Side-chain changes in a minibinder against Prochlorococcus protein family PM-1

The target was a Prochlorococcus protein of family PM-1, with the sequence: MAGPKRDEAKSILSYVRQELRYMDEDLRNDGLLPELSSLRSVYEQLSTLLELSDGRRKKKEKPEFPEDKKLSIK

The starting design was: SRFERIMRKIVRGVATPEEVRELLEIKRNSSPEELDENKVHFGFHQVEKYSPEEAAAIAARIAKAYGPEVGELYSEAYRAALAARAQ

All structures and effects described here were predicted by computation, and none was measured experimentally.

1. With valine in place of binder Arg8, predicted affinity decreased. The arginine, in the first helix, had rested against target Tyr22, hydrogen-bonded to its backbone and formed a salt bridge with Asp26. Valine offers neither the reach nor the charge, which may explain why no reliable complex was modelled.

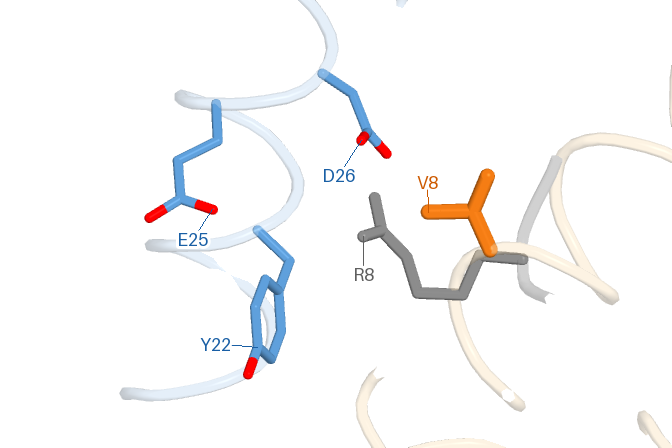
Valine in place of binder Arg8 near target Tyr22, Glu25 and Asp26, with the old side chain gray, the new one orange and target residues blue. These views use one predicted model apiece and draw its polar contacts as dashes; a bond that most other predictions lack is treated as absent in the text.

2. Methionine in place of Glu48, in the binder's third helix, gave a better predicted binder. Glutamate had lain against target Tyr15 and hydrogen-bonded to Gln45, whereas methionine packed against both, suggesting that a flexible nonpolar chain suited this patch. Binder His41 also gained a hydrogen bond to target Tyr22, and binder Lys9 settled against Asp30. This became the working design.

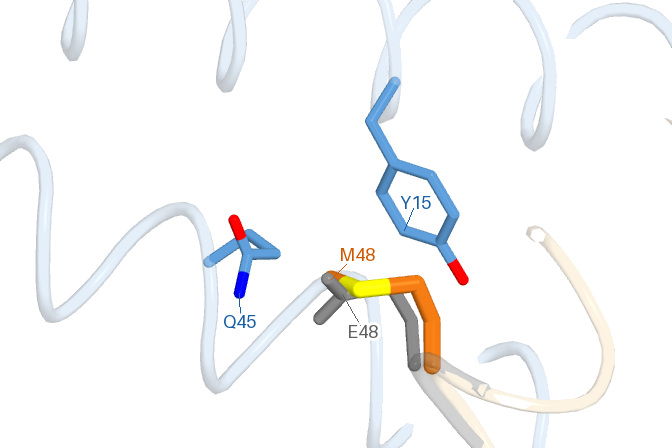
Methionine in place of binder Glu48, with target Tyr15 and Gln45.

3. The mutant with alanine in place of binder Lys9 was predicted to bind far more weakly. Lysine's packing and salt bridge with target Asp30 disappeared, and the disturbance apparently spread along the helix. Binder Arg5 left target Asn29 and Asp30 for Glu25, while binder Arg8 lost its pairing with Glu25.

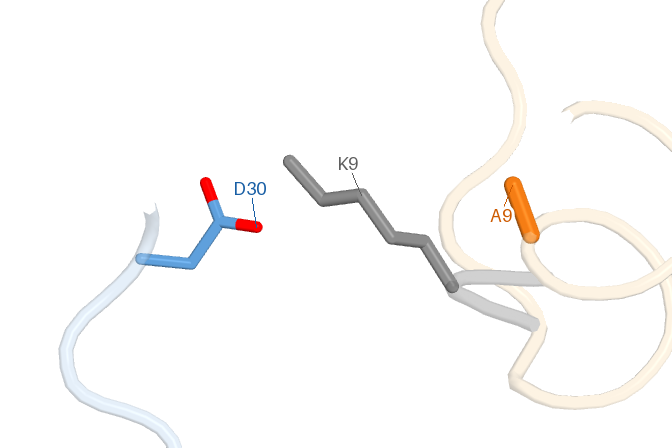
Alanine in place of binder Lys9, with target Asp30.

4. Asparagine in place of binder Arg12 was computed to be strongly unfavorable. Arginine had reached from the first helix to a target loop, lying along Leu32 and Glu35, pairing with the Glu35 charge and hydrogen-bonding to the Leu33 backbone. The mutant had no dependable binding geometry, perhaps because a short, neutral amide could not span these sites.

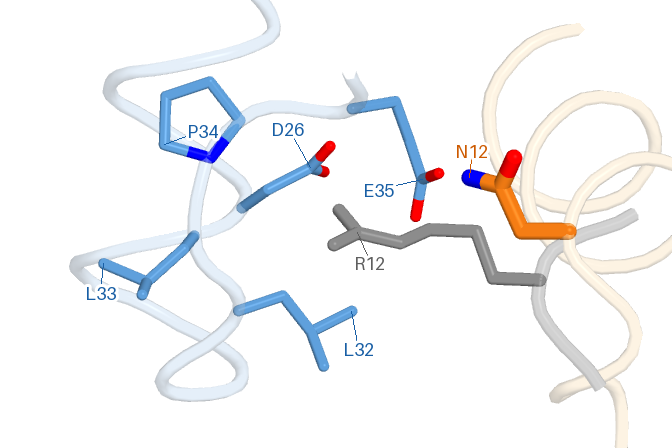
Asparagine in place of binder Arg12, with target Leu32, Leu33 and Glu35.

5. Leucine in place of binder Arg12, phenylalanine in place of His45 and glutamate in place of Lys49 together lowered predicted affinity sharply, leaving the complex uncertain. Besides the Arg12 loop contacts, this removed side chains that engaged target Glu19, His45 by hydrogen bond and Lys49 by salt bridge. Charge repulsion was plausible, but the individual effects could not be separated.

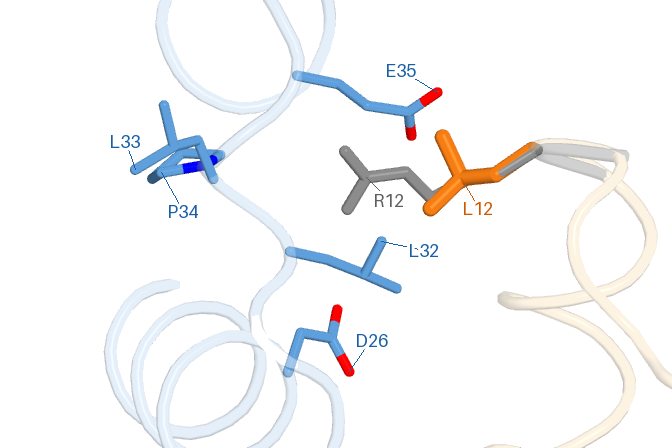
Leucine in place of binder Arg12, overlaid on the earlier pose beside target Leu32, Leu33 and Glu35.

6. Glutamate in place of binder Arg8 made a much poorer predicted binder, which could not be placed with confidence. In the working design, arginine touched target Tyr22 and formed salt bridges with Glu25 and Asp26. Reversing its charge probably turned that attraction into repulsion.

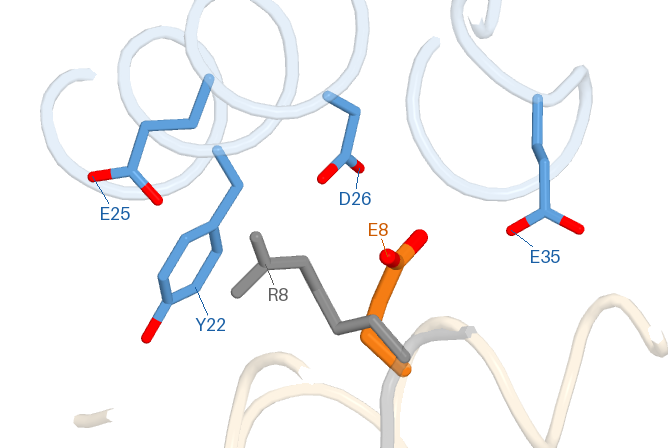
Glutamate in place of binder Arg8, overlaid on the earlier pose beside target Tyr22, Glu25 and Asp26.

7. Tyrosine in place of binder Phe44 left predicted affinity about the same. Either ring packed from the third helix against target Tyr15, and the added hydroxyl found no steady partner. Phenylalanine was retained.

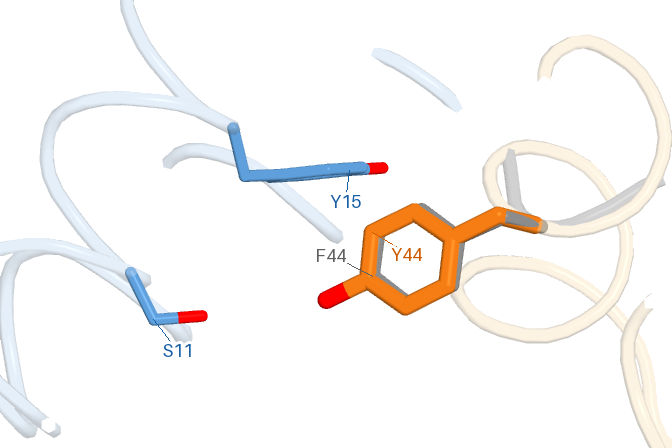
Tyrosine in place of binder Phe44, with target Ser11 and Tyr15.

8. A mutant with aspartate in place of binder Glu18, arginine in place of Lys49 and glycine in place of Ala56 was predicted to bind much more weakly. Positions 18 and 56 made no lasting target contact before or after. Arg49 stayed against target Ser37 and Ser38, but its salt bridge moved from Glu19 to Glu35 and its hydrogen bond from Ser38 to Ser37. The backbone of binder Met48 gained a hydrogen bond to target Ser41. Losing the Glu19 pairing, or loosening the fourth helix with glycine, might have contributed.

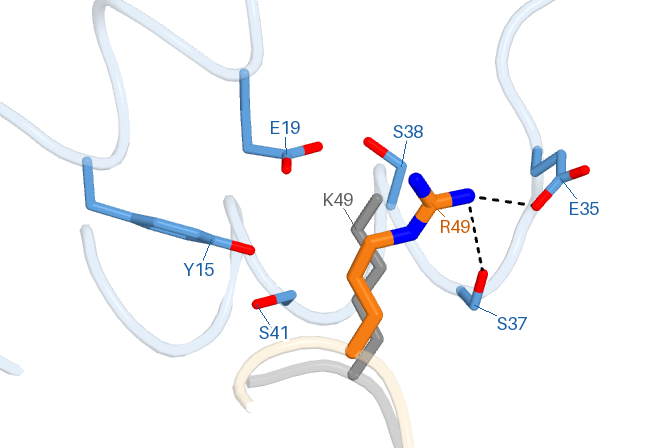
Arginine in place of binder Lys49, with target Glu19, Glu35, Ser37 and Ser38.

9. Alanine in place of binder Val11, asparagine in place of His41 and glutamate in place of Met48 were jointly computed to be very unfavorable, and no trustworthy complex emerged. Val11 had made no steady contact, whereas His41 had touched target Gln18 and hydrogen-bonded to Tyr22. Since the starting design had docked with Glu48, that reversion was unlikely to be the whole explanation.

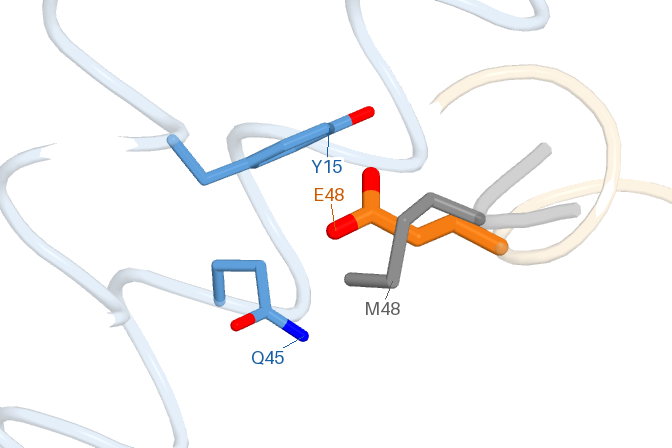
Glutamate in place of binder Met48, overlaid on the earlier pose beside target Tyr15 and Gln45.

10. Predicted affinity fell steeply with leucine in place of binder His41, isoleucine in place of Phe44 and valine in place of His45. These third-helix rings had together covered target Tyr15, Gln18, Glu19 and Tyr22, with the histidines supplying hydrogen bonds. The mutant's placement was unresolved, suggesting that branched aliphatic chains could not collectively replace flat, partly polar ones.

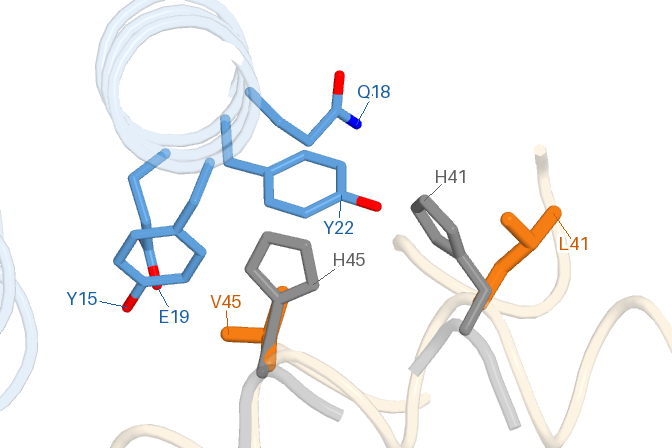
Valine in place of binder His45 and leucine in place of His41, with target Tyr15, Gln18, Glu19 and Tyr22.

11. With methionine in place of binder Arg12, the design was a far poorer predicted binder. Methionine preserved the packing against target Leu32 and Glu35, but lost the Leu33 backbone hydrogen bond and the Glu35 salt bridge. Length alone therefore seemed insufficient without arginine's charged, hydrogen-bonding tip.

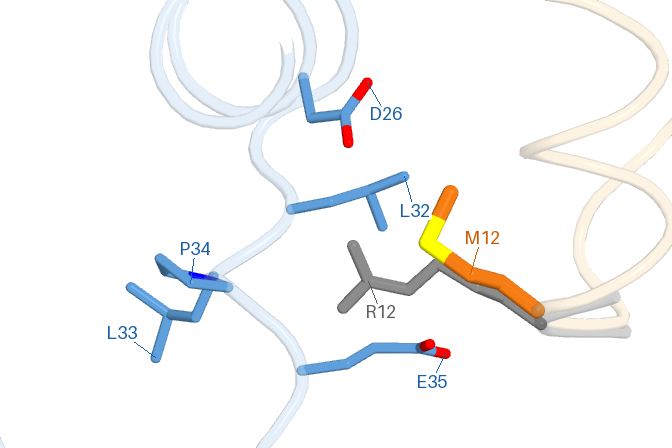
Methionine in place of binder Arg12, with target Leu32, Leu33 and Glu35.

12. Lysine in place of binder Val11 increased predicted affinity. Valine had made no persistent contact, but the longer lysine reached from the first helix to form a salt bridge with target Glu35. Additional positive charge appeared to suit this loop, and the mutant became the working design.

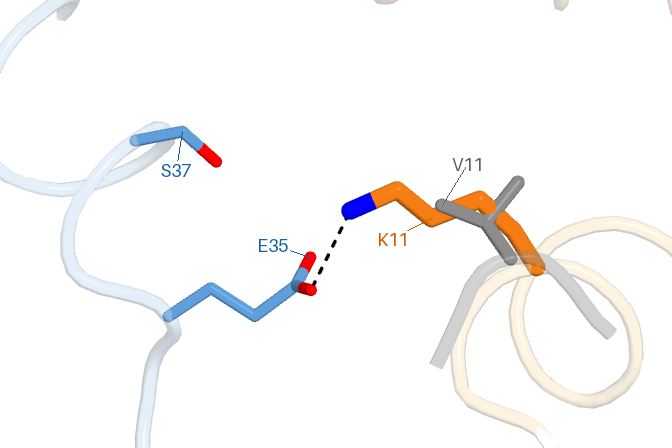
Lysine in place of binder Val11, with target Glu35 and Ser37.

13. Histidine in place of binder Tyr50 was computed to be roughly neutral. From its loop, tyrosine had touched and hydrogen-bonded to target Ser37, which histidine only grazed. That contact seemed dispensable, although the change was not kept.

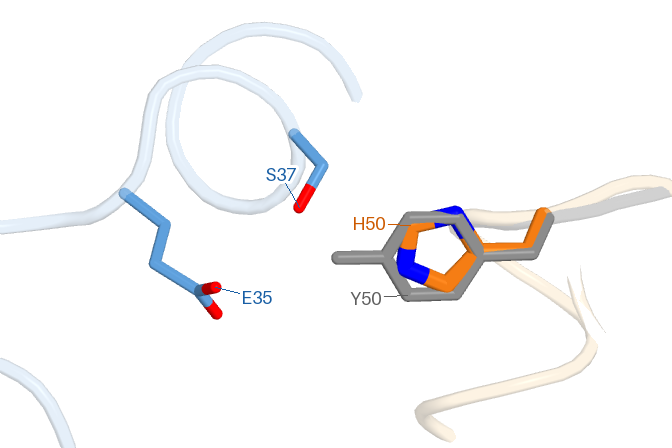
Histidine in place of binder Tyr50, with target Glu35 and Ser37.

14. Glutamate in place of binder Arg2, combined with arginine in place of both Pro52 and Glu53, greatly decreased predicted affinity. The binder adopted a different pose, yet these positions in the first and fourth helices had no stable target contact in either design. The contacts did not explain the result.

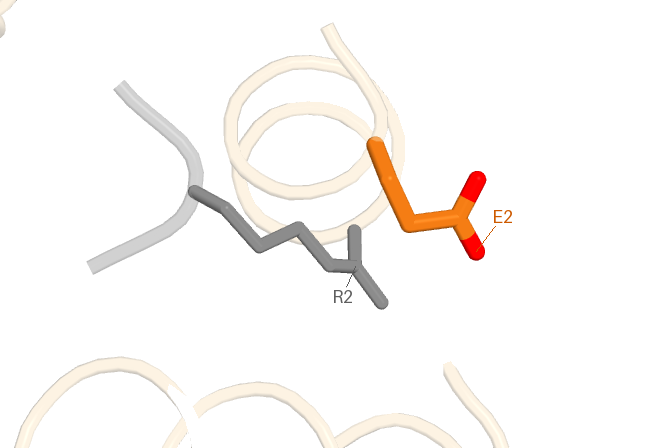
Glutamate in place of binder Arg2, with the old binder overlaid on the new pose and no target residue near enough to draw.

15. Asparagine in place of binder Arg5 made little difference to predicted binding and was not adopted. Arginine had lain against target Asn29 and paired with Asp30, while asparagine merely brushed Glu25. Binder Lys9 lost its packing on Asp30 and binder His41 its hydrogen bond to Tyr22, but binder Arg8 gained one to the Tyr22 backbone, perhaps in partial compensation.

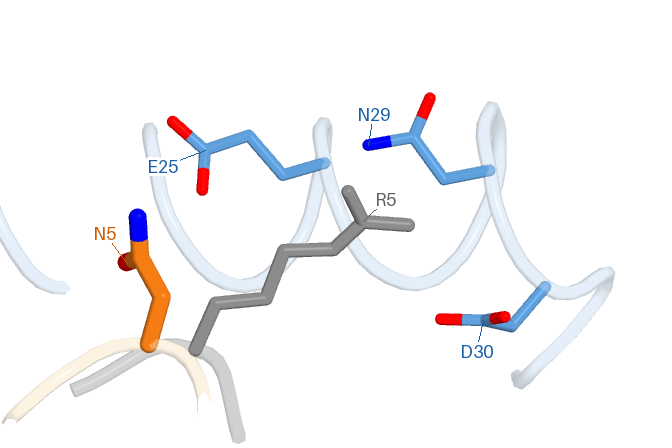
Asparagine in place of binder Arg5, with target Glu25, Asn29 and Asp30.

16. Glutamate in place of binder Arg8, now alongside Lys11, was again predicted to bind far more weakly. It still touched target Tyr22, but lost the salt bridges to Glu25 and Asp26 and lay near the like charge of target Glu19. Binder Glu4, Arg5 and Lys9 also lost interactions. Together with the valine mutant, this pointed to a need for positive charge here.

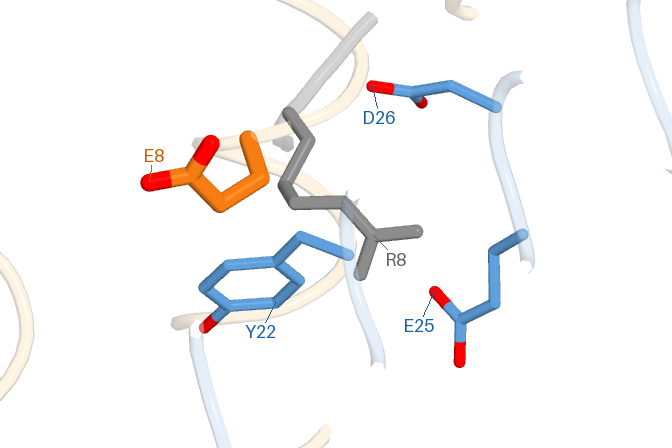
Glutamate in place of binder Arg8, with target Tyr22, Glu25 and Asp26.

17. Histidine in place of binder Tyr50, arginine in place of Pro52 and leucine in place of Val70 together produced a better predicted binder, the next working design. His50 again only skimmed target Ser37, and positions 52 and 70 made no steady contact. Binder Lys11 gained packing against target Glu35, although binder Glu19 approached the like-charged target Asp30. Histidine alone had been neutral, but the contacts did not establish which change, or combination, helped.

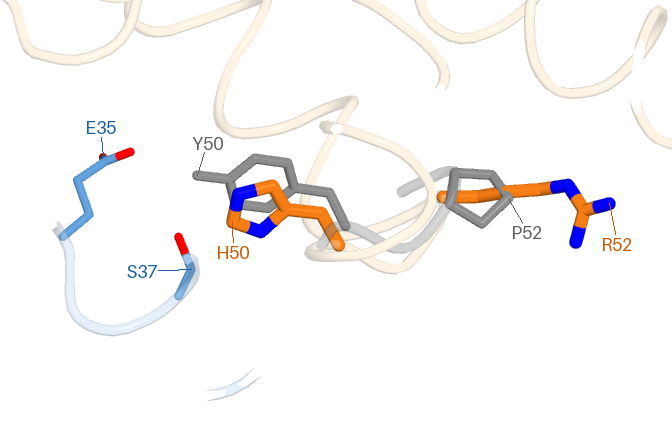
Histidine in place of binder Tyr50 and arginine in place of Pro52, with target Glu35 and Ser37.

18. The mutant with proline in place of binder Glu4 was predicted to bind more tightly, and was carried forward. A hydrogen bond to target Tyr22 gave way to packing against it. Proline is often tolerated in the first turn of a helix, and it may also have helped by removing negative charge near an acidic surface.

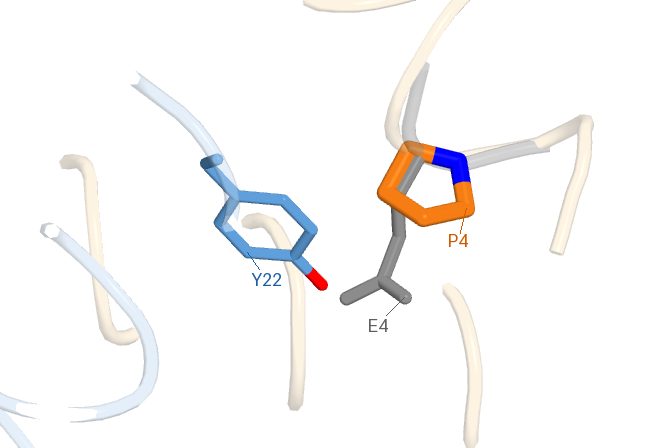
Proline in place of binder Glu4, with target Tyr22.

19. Methionine in place of binder His41 caused a large decrease in predicted affinity, with no credible docking arrangement. Histidine had both leaned on and hydrogen-bonded to target Tyr22. Like the asparagine and leucine tried in earlier combinations, methionine lacks a polar ring, which may be what this site required.

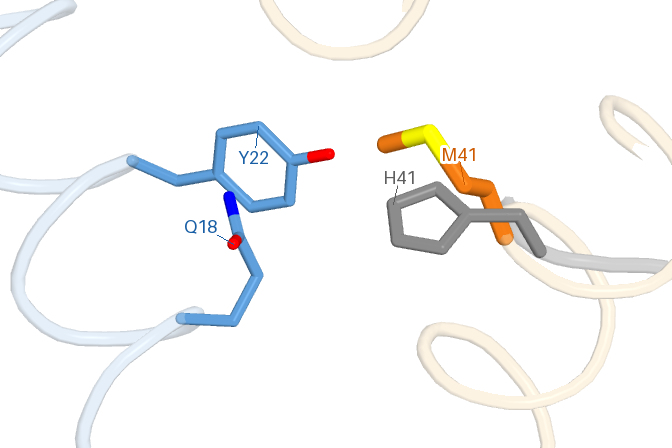
Methionine in place of binder His41, overlaid on the earlier pose beside target Gln18 and Tyr22.

The best design was mutant 18, which carried Pro4, Lys11, Met48, His50, Arg52 and Leu70. It was a far better predicted binder than the starting design, with a confidently modelled interface. Its sequence was: SRFPRIMRKIKRGVATPEEVRELLEIKRNSSPEELDENKVHFGFHQVMKHSREEAAAIAARIAKAYGPELGELYSEAYRAALAARAQ

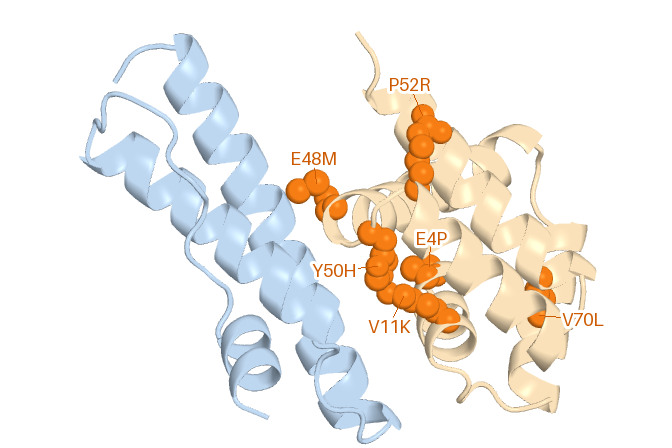
The final complex, with the target pale blue, the binder pale orange and side chains that differ from the start as orange spheres.

The predictions favored long, positive side chains on the binder's first helix: Arg8 for target Glu25 and Asp26, Lys9 for Asp30, Lys11 for Glu35, and Arg12 for Leu32, Glu35 and the Leu33 backbone. Around the target's tyrosines they favored packing, with binder Pro4 and the hydrogen-bonding His41 at Tyr22, and Met48 and an aromatic residue at position 44 against Tyr15. Binder His45 and Lys49 engaged target Glu19 and appeared worth keeping, although neither was changed alone. Binder positions 5 and 50 were more forgiving. The predictions argued against acidic or short side chains at position 8, against removing the charge at 9 or 12, and against giving up the histidine at 41.